# Fitting a minibinder to an ArsR family regulator

How does a small protein hold on to a surface built largely of leucine, isoleucine and alanine, with polar groups scattered around it? Nonpolar side chains offer little direction, so shape matters, while any polar group buried among them needs a partner. That is the problem posed by our target, an ArsR family transcriptional regulator from Thermoproteaceae.

Here is the target sequence, which may be one domain of the protein: MIEKILGSPLRIRIILALWEMGEINATELAKRLETNYSQLISHIKLLASYGLVEERRIGRIRLVKLRNSELVKMLVNALKQADESIKRGKADVTYE

And here is the starting binder, 85 residues long: MSEEEVARRLARLVAEEEGDEEKAEEVYRELRRIFRELPELSLSTKMALGAAFLLMEHPESFGRHLDRILELAREVEAEEEEEEQ

Every structure and outcome here is computed rather than measured, with effects drawn from comparing predicted interfaces. Each trial modifies the best design so far, which we call the parent.

## The helical face and its neighboring loop

In trial 1, the binder is altered by F to Q at position 53 and P to H at position 59. Its predicted grip loosens sharply. In the parent, binder P59 in helix 4 rests against target L46 and Y50, with a backbone hydrogen bond to Y50, while binder F53 in helix 3 has no consistent partner. The variant cannot be placed reliably, so we cannot say which contacts fail.

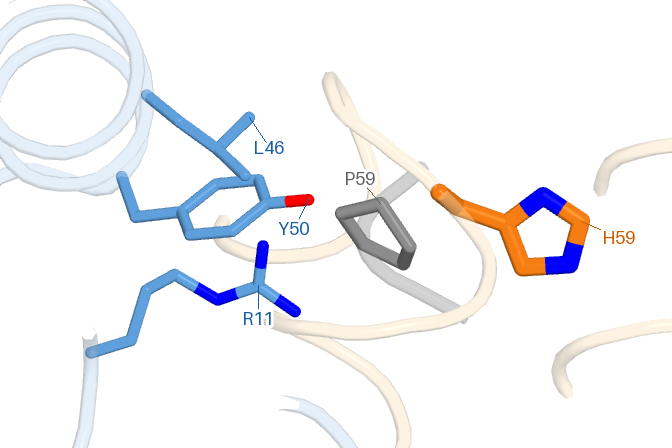
P to H at position 59 near target R11, L46 and Y50, with the old side chain gray, the new one orange and target residues blue. Here and below, any dashes link polar atoms that lie close in one sampled model; the text counts only contacts that most of the models share.

Trial 2 applies E to M at position 37 and E to D at position 40, a pair predicted to benefit binding. In helix 2, binder M37 meets target I5, where glutamate had no steady contact. In the following loop, the shorter D40 keeps the hydrogen bond to target S85 and the salt bridge to target R88. The added nonpolar contact may explain the gain, and both substitutions carry forward.

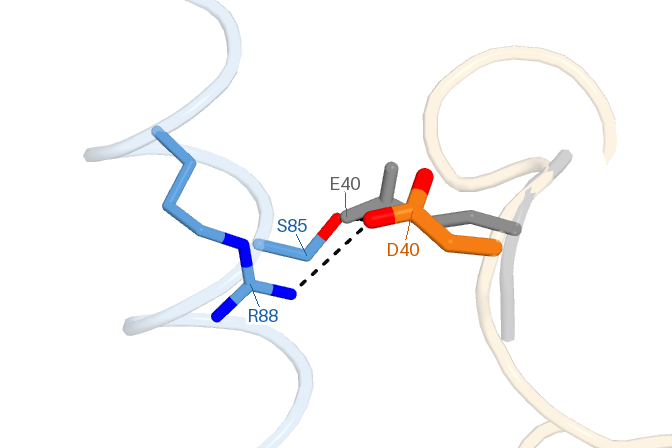
E to D at position 40, with target S85 and R88.

The variant in trial 3, I to A at position 34 and A to V at position 73, underperforms the parent in predicted binding. Binder I34 in helix 2 lies against target I5 and L6, whereas alanine only grazes I5. Binder V73 in helix 4 improves contact with target M74, apparently too little to compensate.

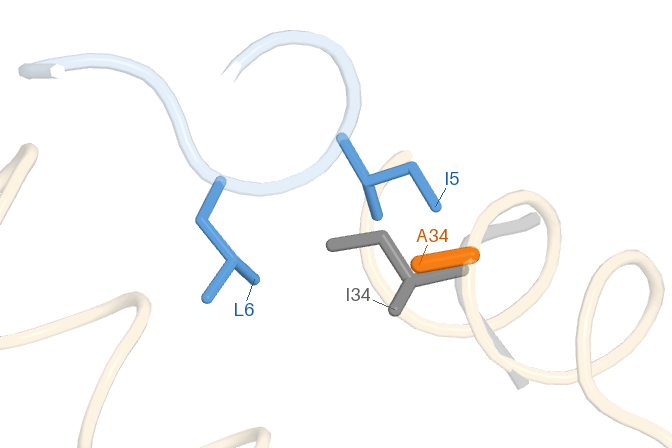
I to A at position 34, with target I5 and L6.

With M to E at position 37 and D to G at position 40, trial 4 likely ranks below the parent. Glutamate hardly reaches target I5, and glycine has no side chain to bond with target S85 or R88. Either loss could matter.

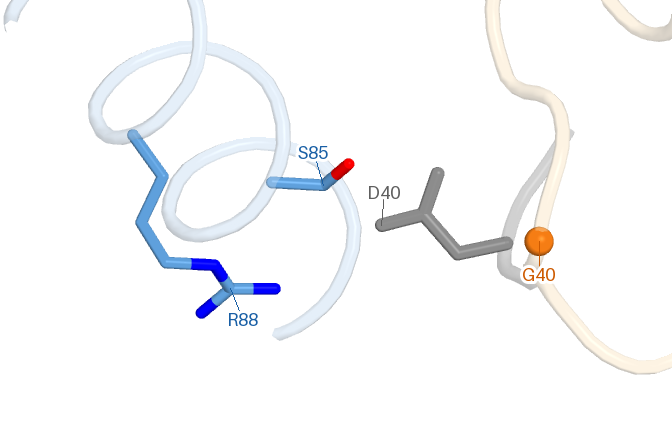
D to G at position 40, with target S85 and R88.

## Helix 4 and the target's Y50

Trial 5 brings G to S at position 63 and L to V at position 66, and the modelled grip stays about as it was. Binder S63 settles against target Y50, and V66 against target L71, both firmer contacts than before. But hydrogen bonds from binder D40 to target S85 and from binder P59 to target Y50 disappear, perhaps cancelling the gains. We keep the parent.

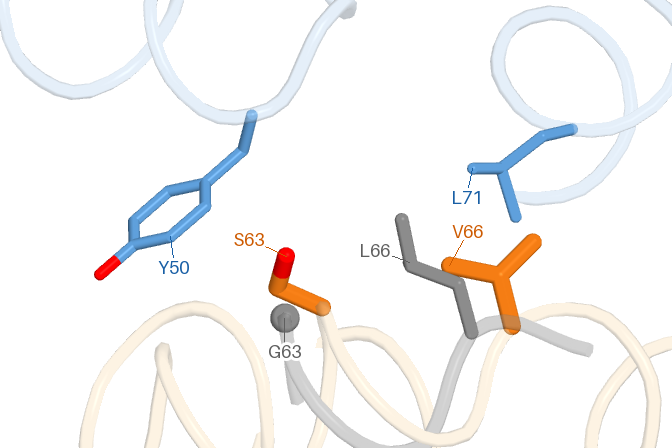
L to V at position 66 and G to S at position 63, with target Y50 and L71.

In trial 6, F to Y at position 53 with L to Q at position 66 is predicted to help binding. Binder L66 only brushes target Y50 and L71. Glutamine lies against L71 and hydrogen bonds to the backbone of Y50, something a leucine side chain cannot do. Nearby, binder F62 gains contact with target L52 and L75. Since position 53 actually eases away from target L6, helix 4 seems the likelier source of the gain. This becomes the parent.

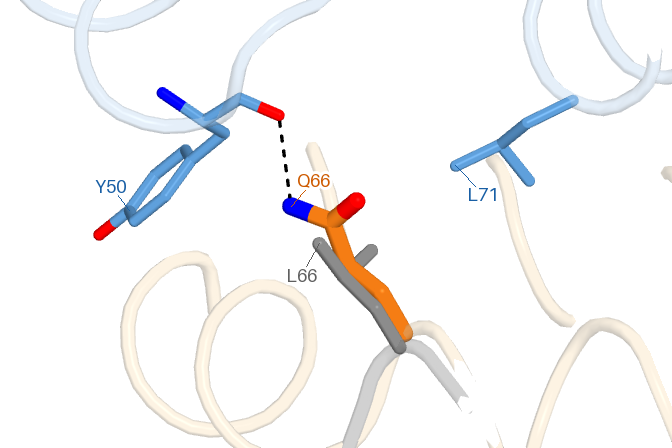
L to Q at position 66, with target Y50 and L71.

Trial 7, E to Y at position 60 and F to K at position 62, falls far short of the parent in computed binding. Binder F62 sits among target L52, L71 and L75, while lysine leaves them and merely skims target Y50. Position 60 loses its faint contact with that tyrosine, and helix 3's contacts rearrange. A leucine cluster is probably a poor home for a charge.

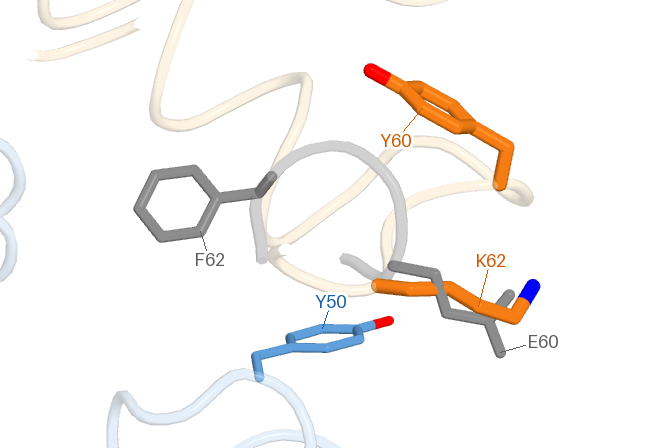
F to K at position 62 and E to Y at position 60 near target Y50, with the old binder laid onto the new pose.

## Helix 2 and the loop beyond it

Given E to R at position 30 and L to F at position 38, trial 8 likely ranks above the parent. Binder R30 hydrogen bonds to the backbone of target I5, where glutamate had no stable partner. In the loop, binder L38 contacts only target I86, but the broader ring also reaches target I2, A82, S85 and A91, plausibly filling a hollow. Binder M37 and D40 also pick up target D92 and K90, respectively. We keep both substitutions.

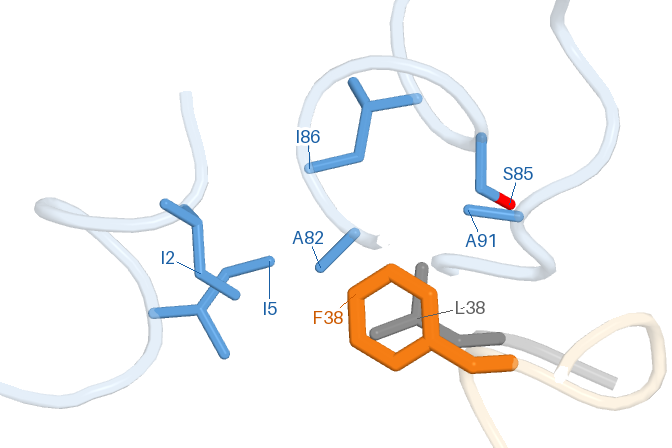
L to F at position 38, with target I2, I5, A82, S85, I86 and A91.

Trial 9 changes F to L at position 38 and E to Y at position 60, and the predicted hold weakens. Leucine retreats to target I86 alone, and binder M56 loses target L6 and G7. Position 60 stays at the fringe of target Y50 either way. This supports the ring at 38, though it is never tested alone.

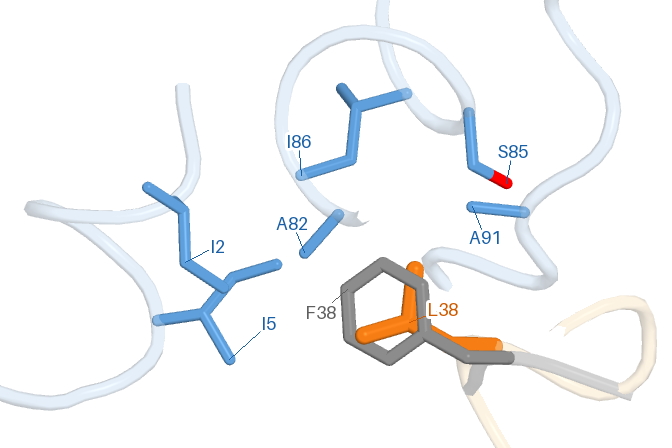
F to L at position 38, with target I2, I5, A82, S85, I86 and A91.

## Around the target's N-terminal region

For trial 10, M to F at position 56 with E to I at position 57 is predicted to be strongly detrimental. Binder M56 in helix 3 runs along target L6, G7 and S8 to R11 and I12. Phenylalanine keeps the backbone hydrogen bond to R11 but loses the close fit with R11 and I12, perhaps because a rigid ring cannot follow methionine's path. Binder I57 also gives up glutamate's light contacts.

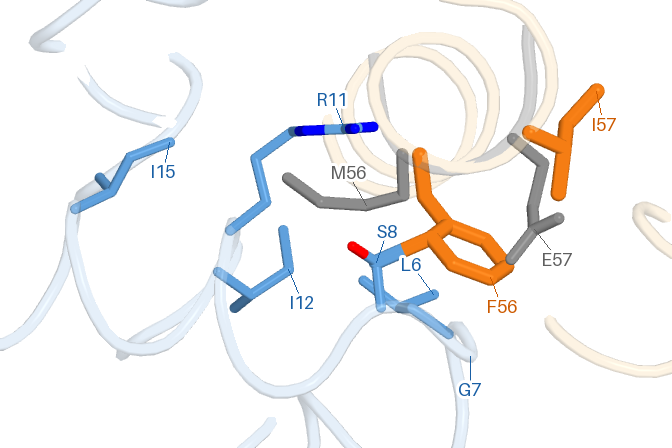
M to F at position 56 and E to I at position 57, with target L6, G7, S8, R11, I12 and I15.

Trial 11, M to R at position 37 and G to N at position 63, parallels the parent in modelled binding. Arginine still meets target I5, presumably through its hydrocarbon stem, but loses target Y95 and D92, including the backbone hydrogen bond to D92. Binder N63 and L55 gain contact with target Y50, which may offset this. The parent stays.

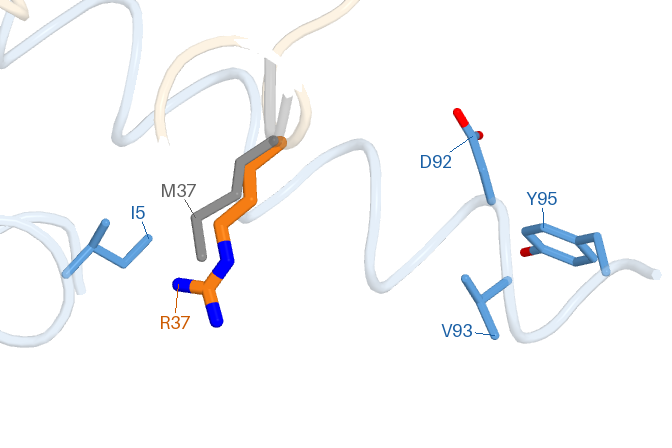
M to R at position 37, with target I5, D92, V93 and Y95.

With R to K at position 30 and M to E at position 37, trial 12 is expected to rank below the parent. Lysine loses the hydrogen bond to the backbone of target I5, and glutamate keeps none of methionine's contacts. Set beside trial 11, this suggests that position 37 needs enough nonpolar length to reach target I5.

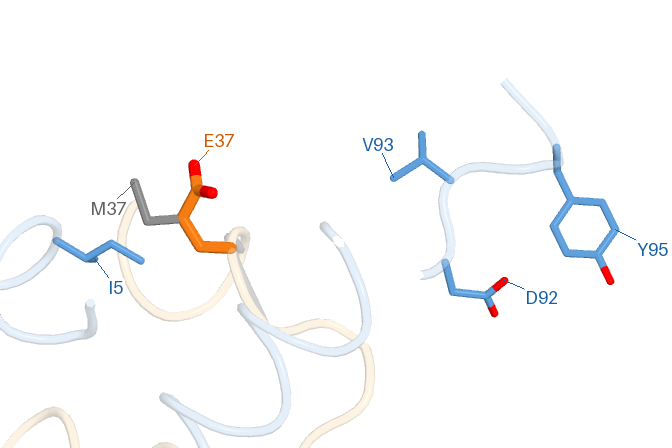
M to E at position 37, with target I5, D92, V93 and Y95.

## Along helix 3

Trial 13 introduces L to R at position 49 and E to R at position 57, and the predicted grip is greatly loosened. Binder L49 nestles against target A78, L79 and A82, while binder E57 lightly contacts target L6 through S8. No trustworthy arrangement emerges for the variant. Putting a charge in leucine's nonpolar seat is the likely difficulty.

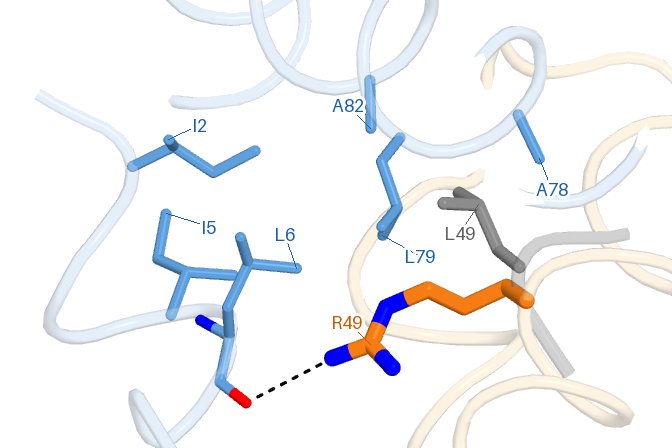
L to R at position 49, with target I2, I5, L6, A78, L79 and A82.

In trial 14, A to G at position 52 with G to P at position 63 is predicted to harm binding severely. Binder A52 grazes target L6, L75 and L79, and glycine retains only L75. Binder P63 meets target Y50, but binder L55 loses target L47, and binder F62 loses target L52 and L75. Both new residues tend to disturb helices, which could explain these wider losses.

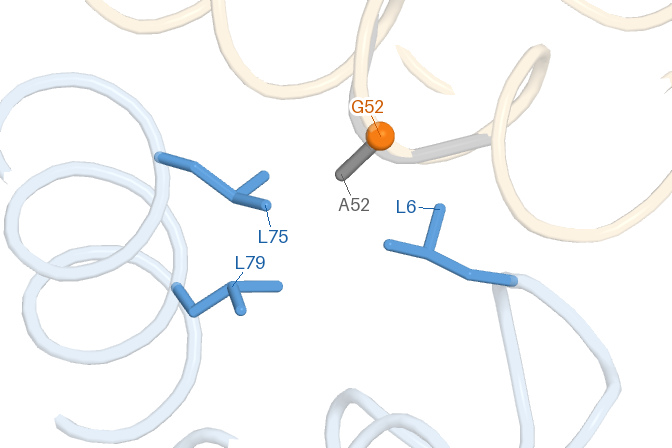
A to G at position 52, with target L6, L75 and L79.

Trial 15, R to K at position 36 and L to V at position 49, outperforms the parent in computed binding. Binder K36 in helix 2 lies against target Y95, which arginine only brushes. Valine keeps target A78 and trades L79 and A82 for L6. Meanwhile binder A52 takes up target L79, binder M47 reaches target M74, and binder M37 adds target V93. A smaller side chain may let helix 3 settle closer. Both substitutions carry forward.

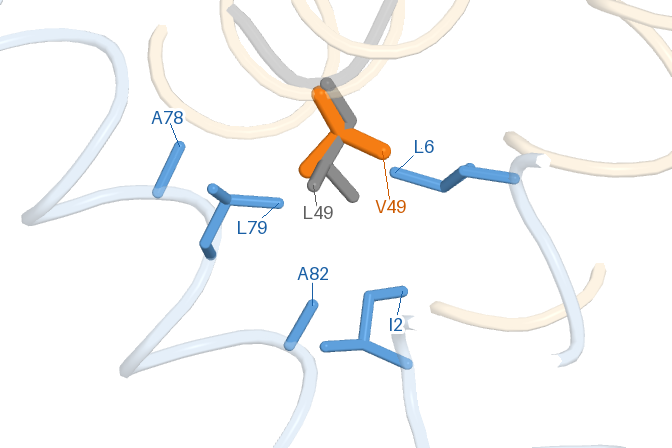
L to V at position 49, with target I2, L6, A78, L79 and A82.

With Y to I at position 53 and M to H at position 56, trial 16 likely ranks far below the parent. Position 53 still contacts target L6. Histidine keeps the backbone hydrogen bond to target R11, but exchanges methionine's whole footprint for target P9, and binder I34 and V49 lose target L6. Again, a ring seems ill suited to position 56.

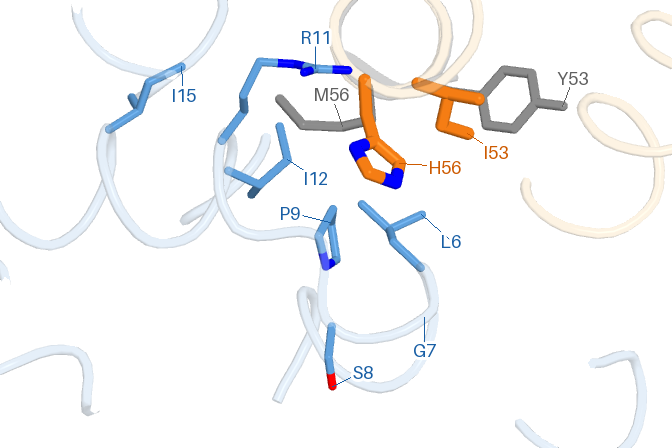
M to H at position 56 and Y to I at position 53, with target L6, G7, S8, P9, R11, I12 and I15.

## What this target wants

The best design comes from trial 15. It has a confidently modelled interface and is predicted to bind far better than the start.

Its sequence is: MSEEEVARRLARLVAEEEGDEEKAEEVYRRLRRIFKMFPDLSLSTKMAVGAAYLLMEHPESFGRHQDRILELAREVEAEEEEEEQ

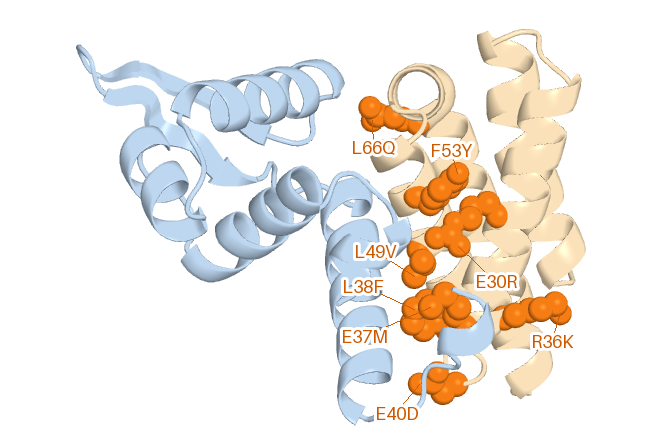
The final complex, with the target pale blue, the binder pale orange and side chains that differ from the start as orange spheres.

Because substitutions come in pairs, individual roles remain inferences. The predictions favor a nonpolar core: binder I34 and a compact V49 against target L6, a flexible M56 reaching target R11 and I12, and aromatic rings at 38, by target A82 and I86, and at 62, among the target's leucines. Position 37 suits a long side chain that covers target I5.

Around that core, they favor polar groups with partners: binder R30 and Q66 bonding to the target's backbone, and binder D40 to target S85. They disfavor charges at binder positions 49 and 62, rings at 56, glutamate at 37, trimming 34 to alanine, and glycine at 52 combined with proline at 63.